The binder covered one face of a glutaredoxin family protein from Enterococcaceae: a helix bearing hydrophobic and basic side chains, the loop leading into it, and the loop and strand that follow it. The binder was a nanobody, numbered here sequentially along its chain. All structures and binding changes below came from a computational model, and none was observed in an experiment.

Target sequence: MSKDSKVIVFSKAGCGQCFGAKMFLKQHNIPFEEIDIEASDENRKNFDQYGFDSLPVIVSPVIEPFSGFRPSNLQEIKEGMIS

Starting nanobody: QVQLQESGGGLVQAGGSLRLSCAASGSISRVKEFGWYRQAPGKEREFVAGISYKGRTGYADSVKGRFTISRDNAKNTVYLQMNSLKPEDTAVYYCAVEALLRGGSEYDYDGYNFYWGQGTQVTVSS

Structure prediction before any mutation:
Amino acid sequence: MSKDSKVIVFSKAGCGQCFGAKMFLKQHNIPFEEIDIEASDENRKNFDQYGFDSLPVIVSPVIEPFSGFRPSNLQEIKEGMIS
Amino acid sequence: QVQLQESGGGLVQAGGSLRLSCAASGSISRVKEFGWYRQAPGKEREFVAGISYKGRTGYADSVKGRFTISRDNAKNTVYLQMNSLKPEDTAVYYCAVEALLRGGSEYDYDGYNFYWGQGTQVTVSS
């Protein structure tokens, strides 16, 4: 389970807050997997299980999942993702 | 190295139209996503419209039905057709790009990067 310590970003095309979150993670060298919720029914189902009604949804091993572009949360993820 | 060149801004009367363009150049294999954002004086930059490589679009509620985003993949260029312009549309408009870099793998974190343009002013007078 600790080897699955990845940041996951649920997103879609045209989502400005999604773009902002991805840009923060990229600029701070935090690897992430992007799941486009419009790419498949499976991706949408995965998104739905988290219970948020807005994008992005950010999942990490550092803090609880959250929605939206939240710089303080992303900063906390950065500090918790050593190496 | 990726450079973005916005154009098409200017002064227009309320109810008028403008068409913005943004061309991406440099060491690009393809542009995954283009976006348009805007920033009015004293406000935070906000999303306006986005378009994926396959043509899927999204719009801010404030511009739906009035603005249309499109792209020309051969020219790595995105367009924003702005109709029925209102004074509240006055802002600096920024092109944003997520691009797969030449020589990069689409499956590799380091194969993609994000870029902003320098902005183009749109002013809508009443």

In the starting model, the nanobody's Y37, A96, F114 and W116 lay against the target helix around F19 and M23. Its K32 and E98 formed salt bridges with the target's E34 and K22, respectively. Its E33, F47 and R56 met the target loop around A13 and G14, while its Y109 reached the target's K26, I30 and P31. Each step made one mutation in the running best and was compared with it.

Step 1, K32E in CDR1, gave a predicted loss. The lysine had formed a salt bridge with the target's E34, and with glutamate in its place the model could not settle on a binding position. Reversing the charge probably turned an attraction into a repulsion. The starting design remained the running best.

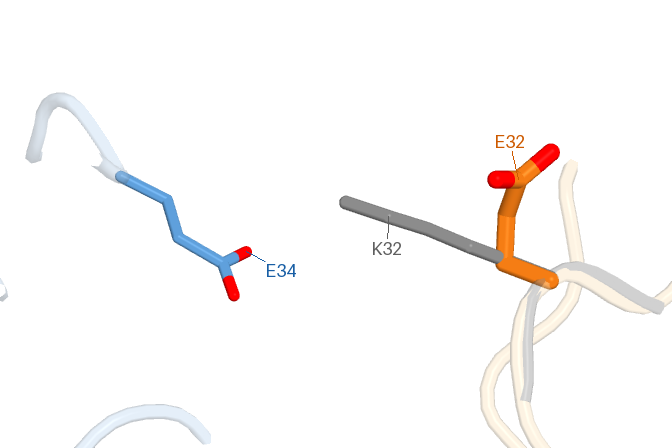
K32E laid onto the earlier pose beside target E34, with the old side chain in gray, the new one in orange and target residues in blue. The close-ups each come from a single predicted structure, whose polar contacts are dashed; only those that persist from model to model count as bonds in the text.

In step 2, G50F in CDR2 came out behind in the prediction and was dropped. The glycine had only grazed the target's G14, and the variant could not be placed reliably. A rigid aromatic ring may have been too bulky for the space beside that loop.

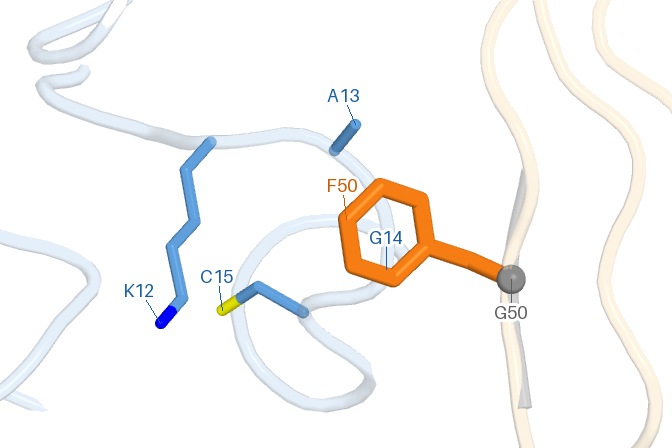
G50F laid onto the earlier pose, with target K12, A13, G14 and C15.

Step 3, F114L in CDR3, left predicted binding about the same and was not kept. Leucine lay against the target's F19, K22, M23 and K26, just as phenylalanine had. Elsewhere, the binder's Y112 gained contact with target K26, and its K32 lost the salt bridge to target E34. A hydrophobic side chain seemed sufficient here, even without a ring.

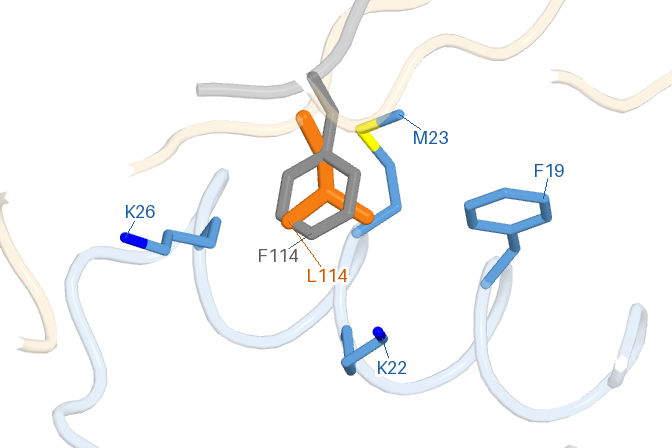
F114L with target F19, K22, M23 and K26.

With N113D in CDR3, step 4 produced a predicted gain. Aspartate rested against the target's K26 as asparagine had, and the binder's nearby D110 formed a salt bridge with that lysine. The binder's K32 also drew near the like-charged target K22. Extra negative charge may have suited this basic patch, although the new bridge did not involve the mutated residue. The variant became the running best.

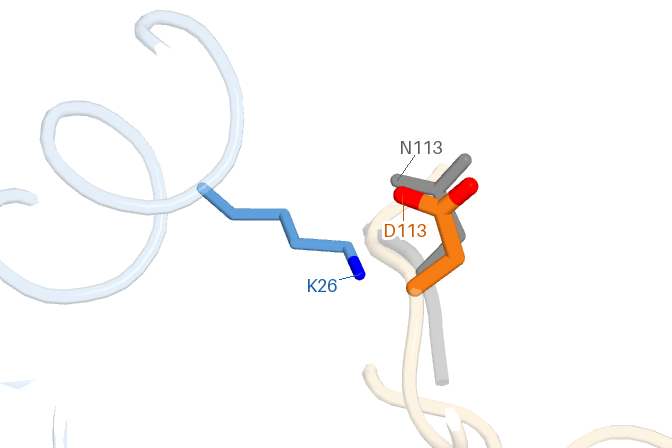
N113D with target K26.

Step 5, G58A in CDR2, was predicted to bind more weakly and was set aside. The glycine had made only slight contact with the target's G14, yet adding a methyl group left the binder's placement uncertain. Tight space or a backbone preference for glycine could have been responsible, but the contacts did not show which.

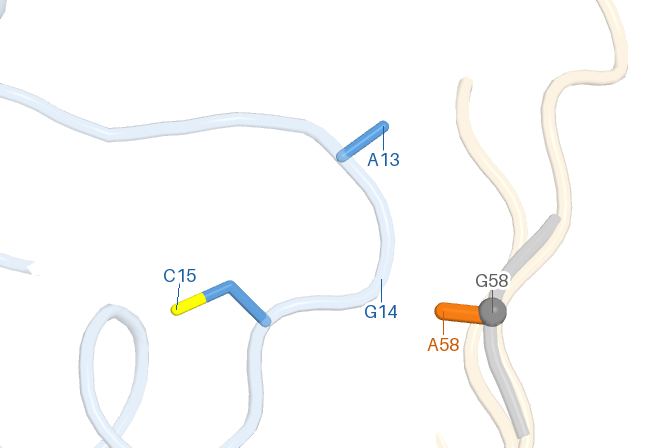
G58A laid onto the earlier pose, with target A13, G14 and C15.

Step 6, A96L at the base of CDR3, brought a large predicted gain. Alanine had touched only the target's F19, whereas leucine reached both F19 and M23, probably filling a hydrophobic gap against the helix. The surroundings adjusted too: the binder's F47 replaced its Y37 against target F19, its R56 gained a salt bridge to target D36, and its Y109 lost hydrogen bonding to target K26. L96 joined D113 in the running best.

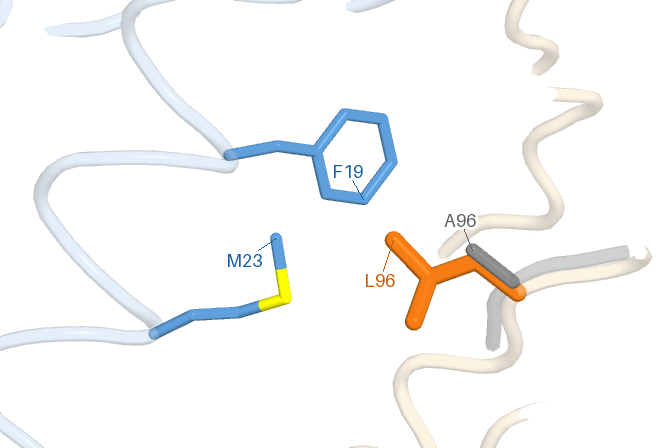
A96L with target F19 and M23.

In step 7, G50V improved the modelled interface. Where glycine had scarcely met the target's G14, valine sat against both G14 and F19. The binder's Y37 returned to target F19, and its S52 and R56 settled against target A13. In exchange, its F47 left target G14 and F19, and its R56 gave up the bridge to target D36. A compact hydrophobic group apparently fitted where phenylalanine had not, though the ring had been tried in an earlier background. V50 was carried forward with L96 and D113.

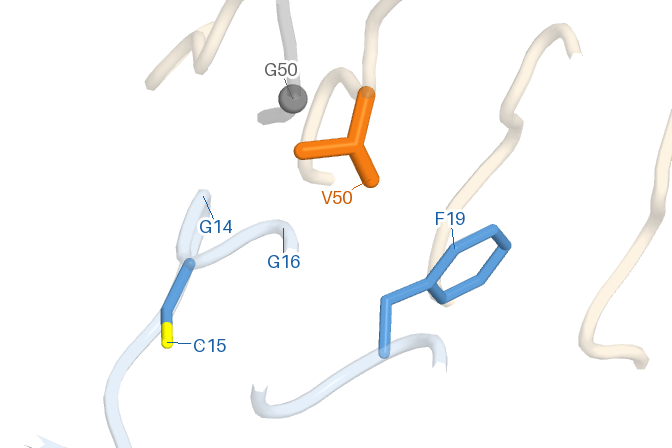
G50V with target G14, C15, G16 and F19.

Step 8, L96R, came out far behind in the prediction. Leucine had been nestled against the target's F19 and M23, and arginine yielded no dependable arrangement of the complex. Burying a long, charged side chain in that hydrophobic spot was probably too costly. The running best kept its leucine.

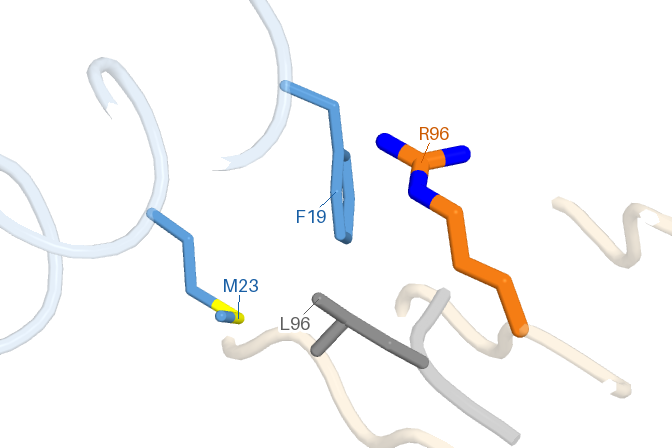
L96R with target F19 and M23.

With E33V in CDR1, step 9 caused a large predicted loss and was discarded. The binder's glutamate had hydrogen-bonded to the backbone of target G14 and leaned on target F19, and valine kept only the F19 contact. The binder's K32 also moved away from target K22 and lost its bridge to target E34, while its S52 left target A13. The hydrogen bond, which a valine side chain cannot make, may have anchored this whole part of the interface.

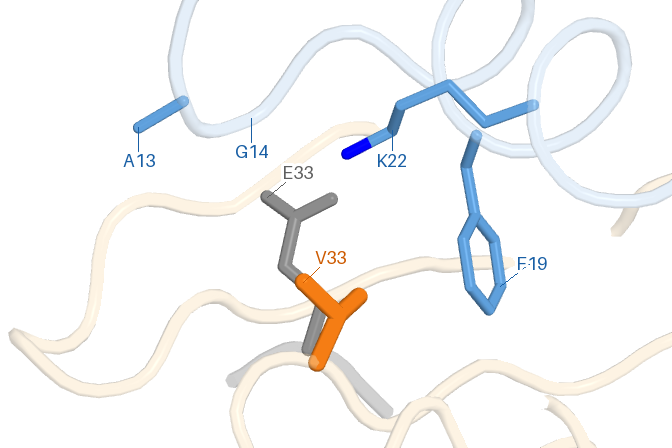
E33V with target A13, G14, F19 and K22.

Step 10, Y109S in CDR3, came out level in the prediction. By this point the tyrosine lay across the target's K26, I30, P31 and F32, with hydrogen bonds to K26 and the I30 backbone. Serine kept the backbone hydrogen bond to K26 and, of the rest, touched only F32, hydrogen-bonding to its backbone. The binder's Y107 gained a backbone pairing with target E34 and contact with target D36. The loop seemed to have traded one set of contacts for a comparable one, and the running best was unchanged.

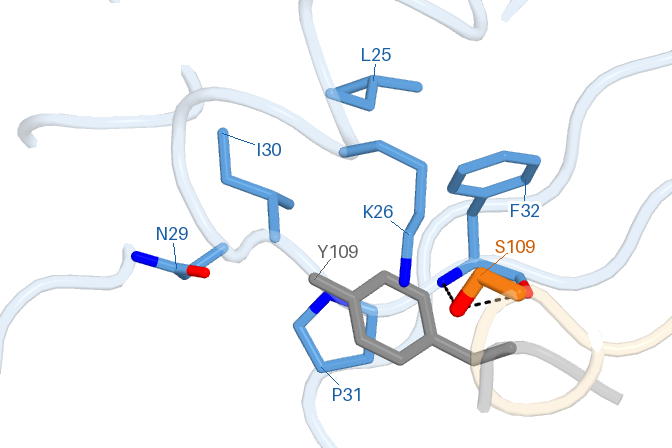
Y109S with target L25, K26, N29, I30, P31 and F32.

Step 11, Y109K, made no appreciable difference to predicted binding and was not adopted. Lysine held no lasting contact with the target, giving up all that tyrosine had made from K26 to F32. Together with the serine result, this suggested that position 109 contributed little on balance, however well connected it looked.

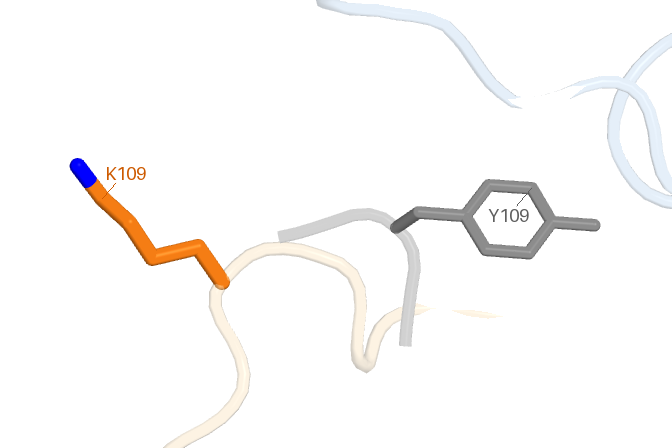
Y109K with the old binder laid onto the new pose and no target residue close enough to be drawn.

In step 12, F114Y made the modelled interface deteriorate sharply, so phenylalanine stayed. Tyrosine touched the same target residues, F19, K22, M23 and K26, while the binder's K32 drew away from target K22 and lost its bridge to target E34. That bridge had also vanished with F114L at no evident cost, so it was unlikely to be the whole explanation. More plausibly, the added hydroxyl was too polar or too bulky for a site that accepted phenylalanine and leucine.

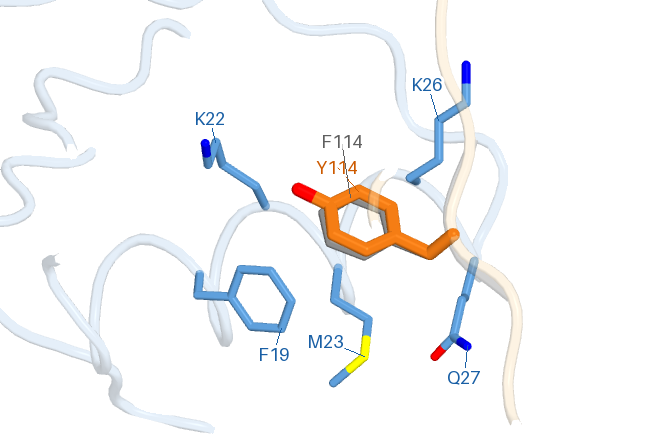
F114Y with target F19, K22, M23, K26 and Q27.

Step 13, F34Y in CDR1, led to a predicted loss and was not retained. Both rings merely brushed the target's F19, and the only other change was a new contact between the binder's Y37 and target M23. These contacts did not account for the result.

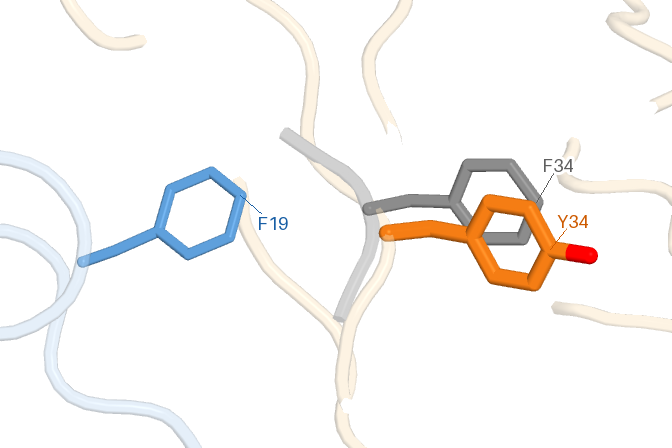
F34Y with target F19.

The S52R variant of step 14, in CDR2, was predicted to bind far more weakly and was dropped. Serine had sat against the target's A13, and with arginine the model found no convincing way to seat the binder. The close approach to this loop probably left little room for a large, charged group.

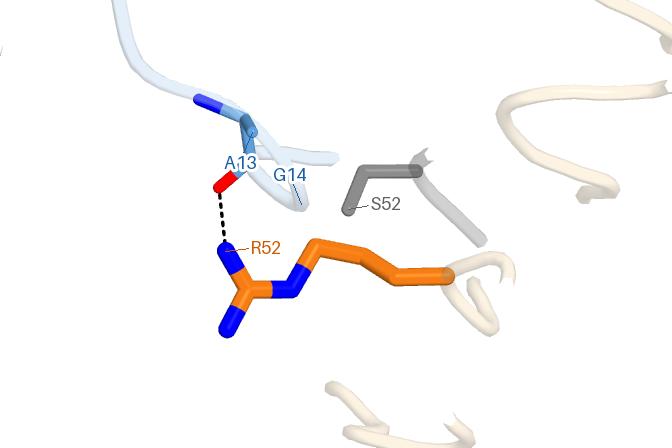
S52R with target A13 and G14.

Step 15, S52D, came out far behind in the prediction. Aspartate still touched the target's A13. Farther off, the binder's Y37 gained contact with target M23, and its Y109 lost side-chain contact with target K26 and I30, though the steps at 109 suggested that this mattered little. Since both charges had fared poorly, the site seemed to prefer a small, neutral residue, and serine was kept.

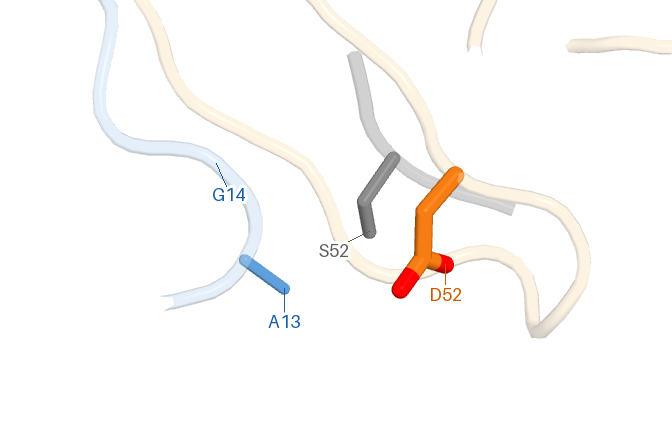
S52D with target A13 and G14.

Step 16, the reversion D113N, left predicted binding essentially unchanged. Aspartate was by then only just in reach of the target's K26, and asparagine rested against it more fully. The benefit from step 4 may therefore have depended on a background without L96 and V50. The running best kept D113.

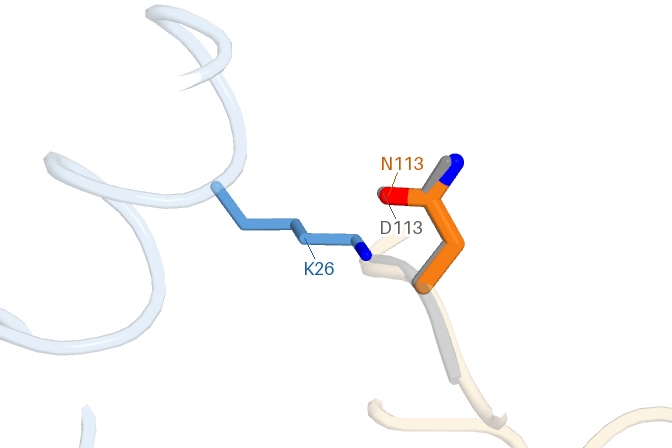
D113N with target K26.

The best design overall carried G50V, A96L and N113D. It was predicted to bind far more tightly than the starting nanobody, and its interface was modelled with confidence.

Final nanobody: QVQLQESGGGLVQAGGSLRLSCAASGSISRVKEFGWYRQAPGKEREFVAVISYKGRTGYADSVKGRFTISRDNAKNTVYLQMNSLKPEDTAVYYCLVEALLRGGSEYDYDGYDFYWGQGTQVTVSS

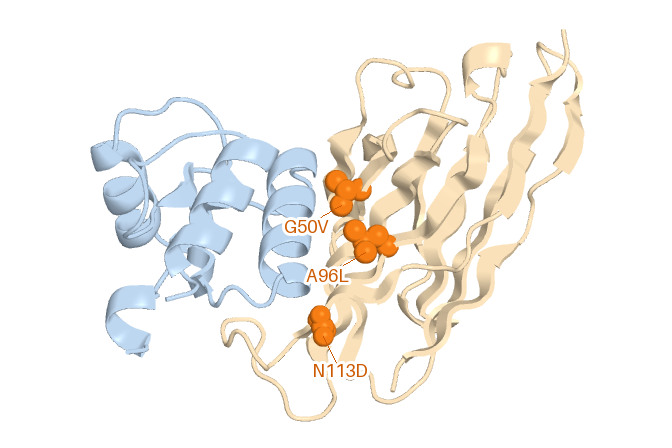
The whole final complex, with the target in pale blue, the binder in pale orange and the side chains that differ from the start as orange spheres.

Against this target, the predictions favored close hydrophobic cover of F19 and M23 on its helix. On the binder, that meant leucine at 96, which gave the largest predicted gain, valine at 50, and phenylalanine or leucine at 114, with Y37 and W116 alongside. Arginine at 96, phenylalanine at 50 and tyrosine at 114 or 34 were all disfavored.

Beside the target's A13 and G14, the predictions favored a glutamate at binder position 33 that could hydrogen-bond to the loop backbone, a small neutral serine at 52 and glycine at 58. Valine at 33, either charge at 52 and even alanine at 58 were changes to avoid. Around the edge, the final model paired the binder's K32 with target E34, its E98 with target K22 and its R56 with target E38. Only the first pair was probed, and there the predictions preferred lysine to an acid. The binder's positions near the target's K26 were more forgiving: 109 accepted tyrosine, serine or lysine, and aspartate at 113 held no clear predicted advantage over asparagine once the hydrophobic center was filled.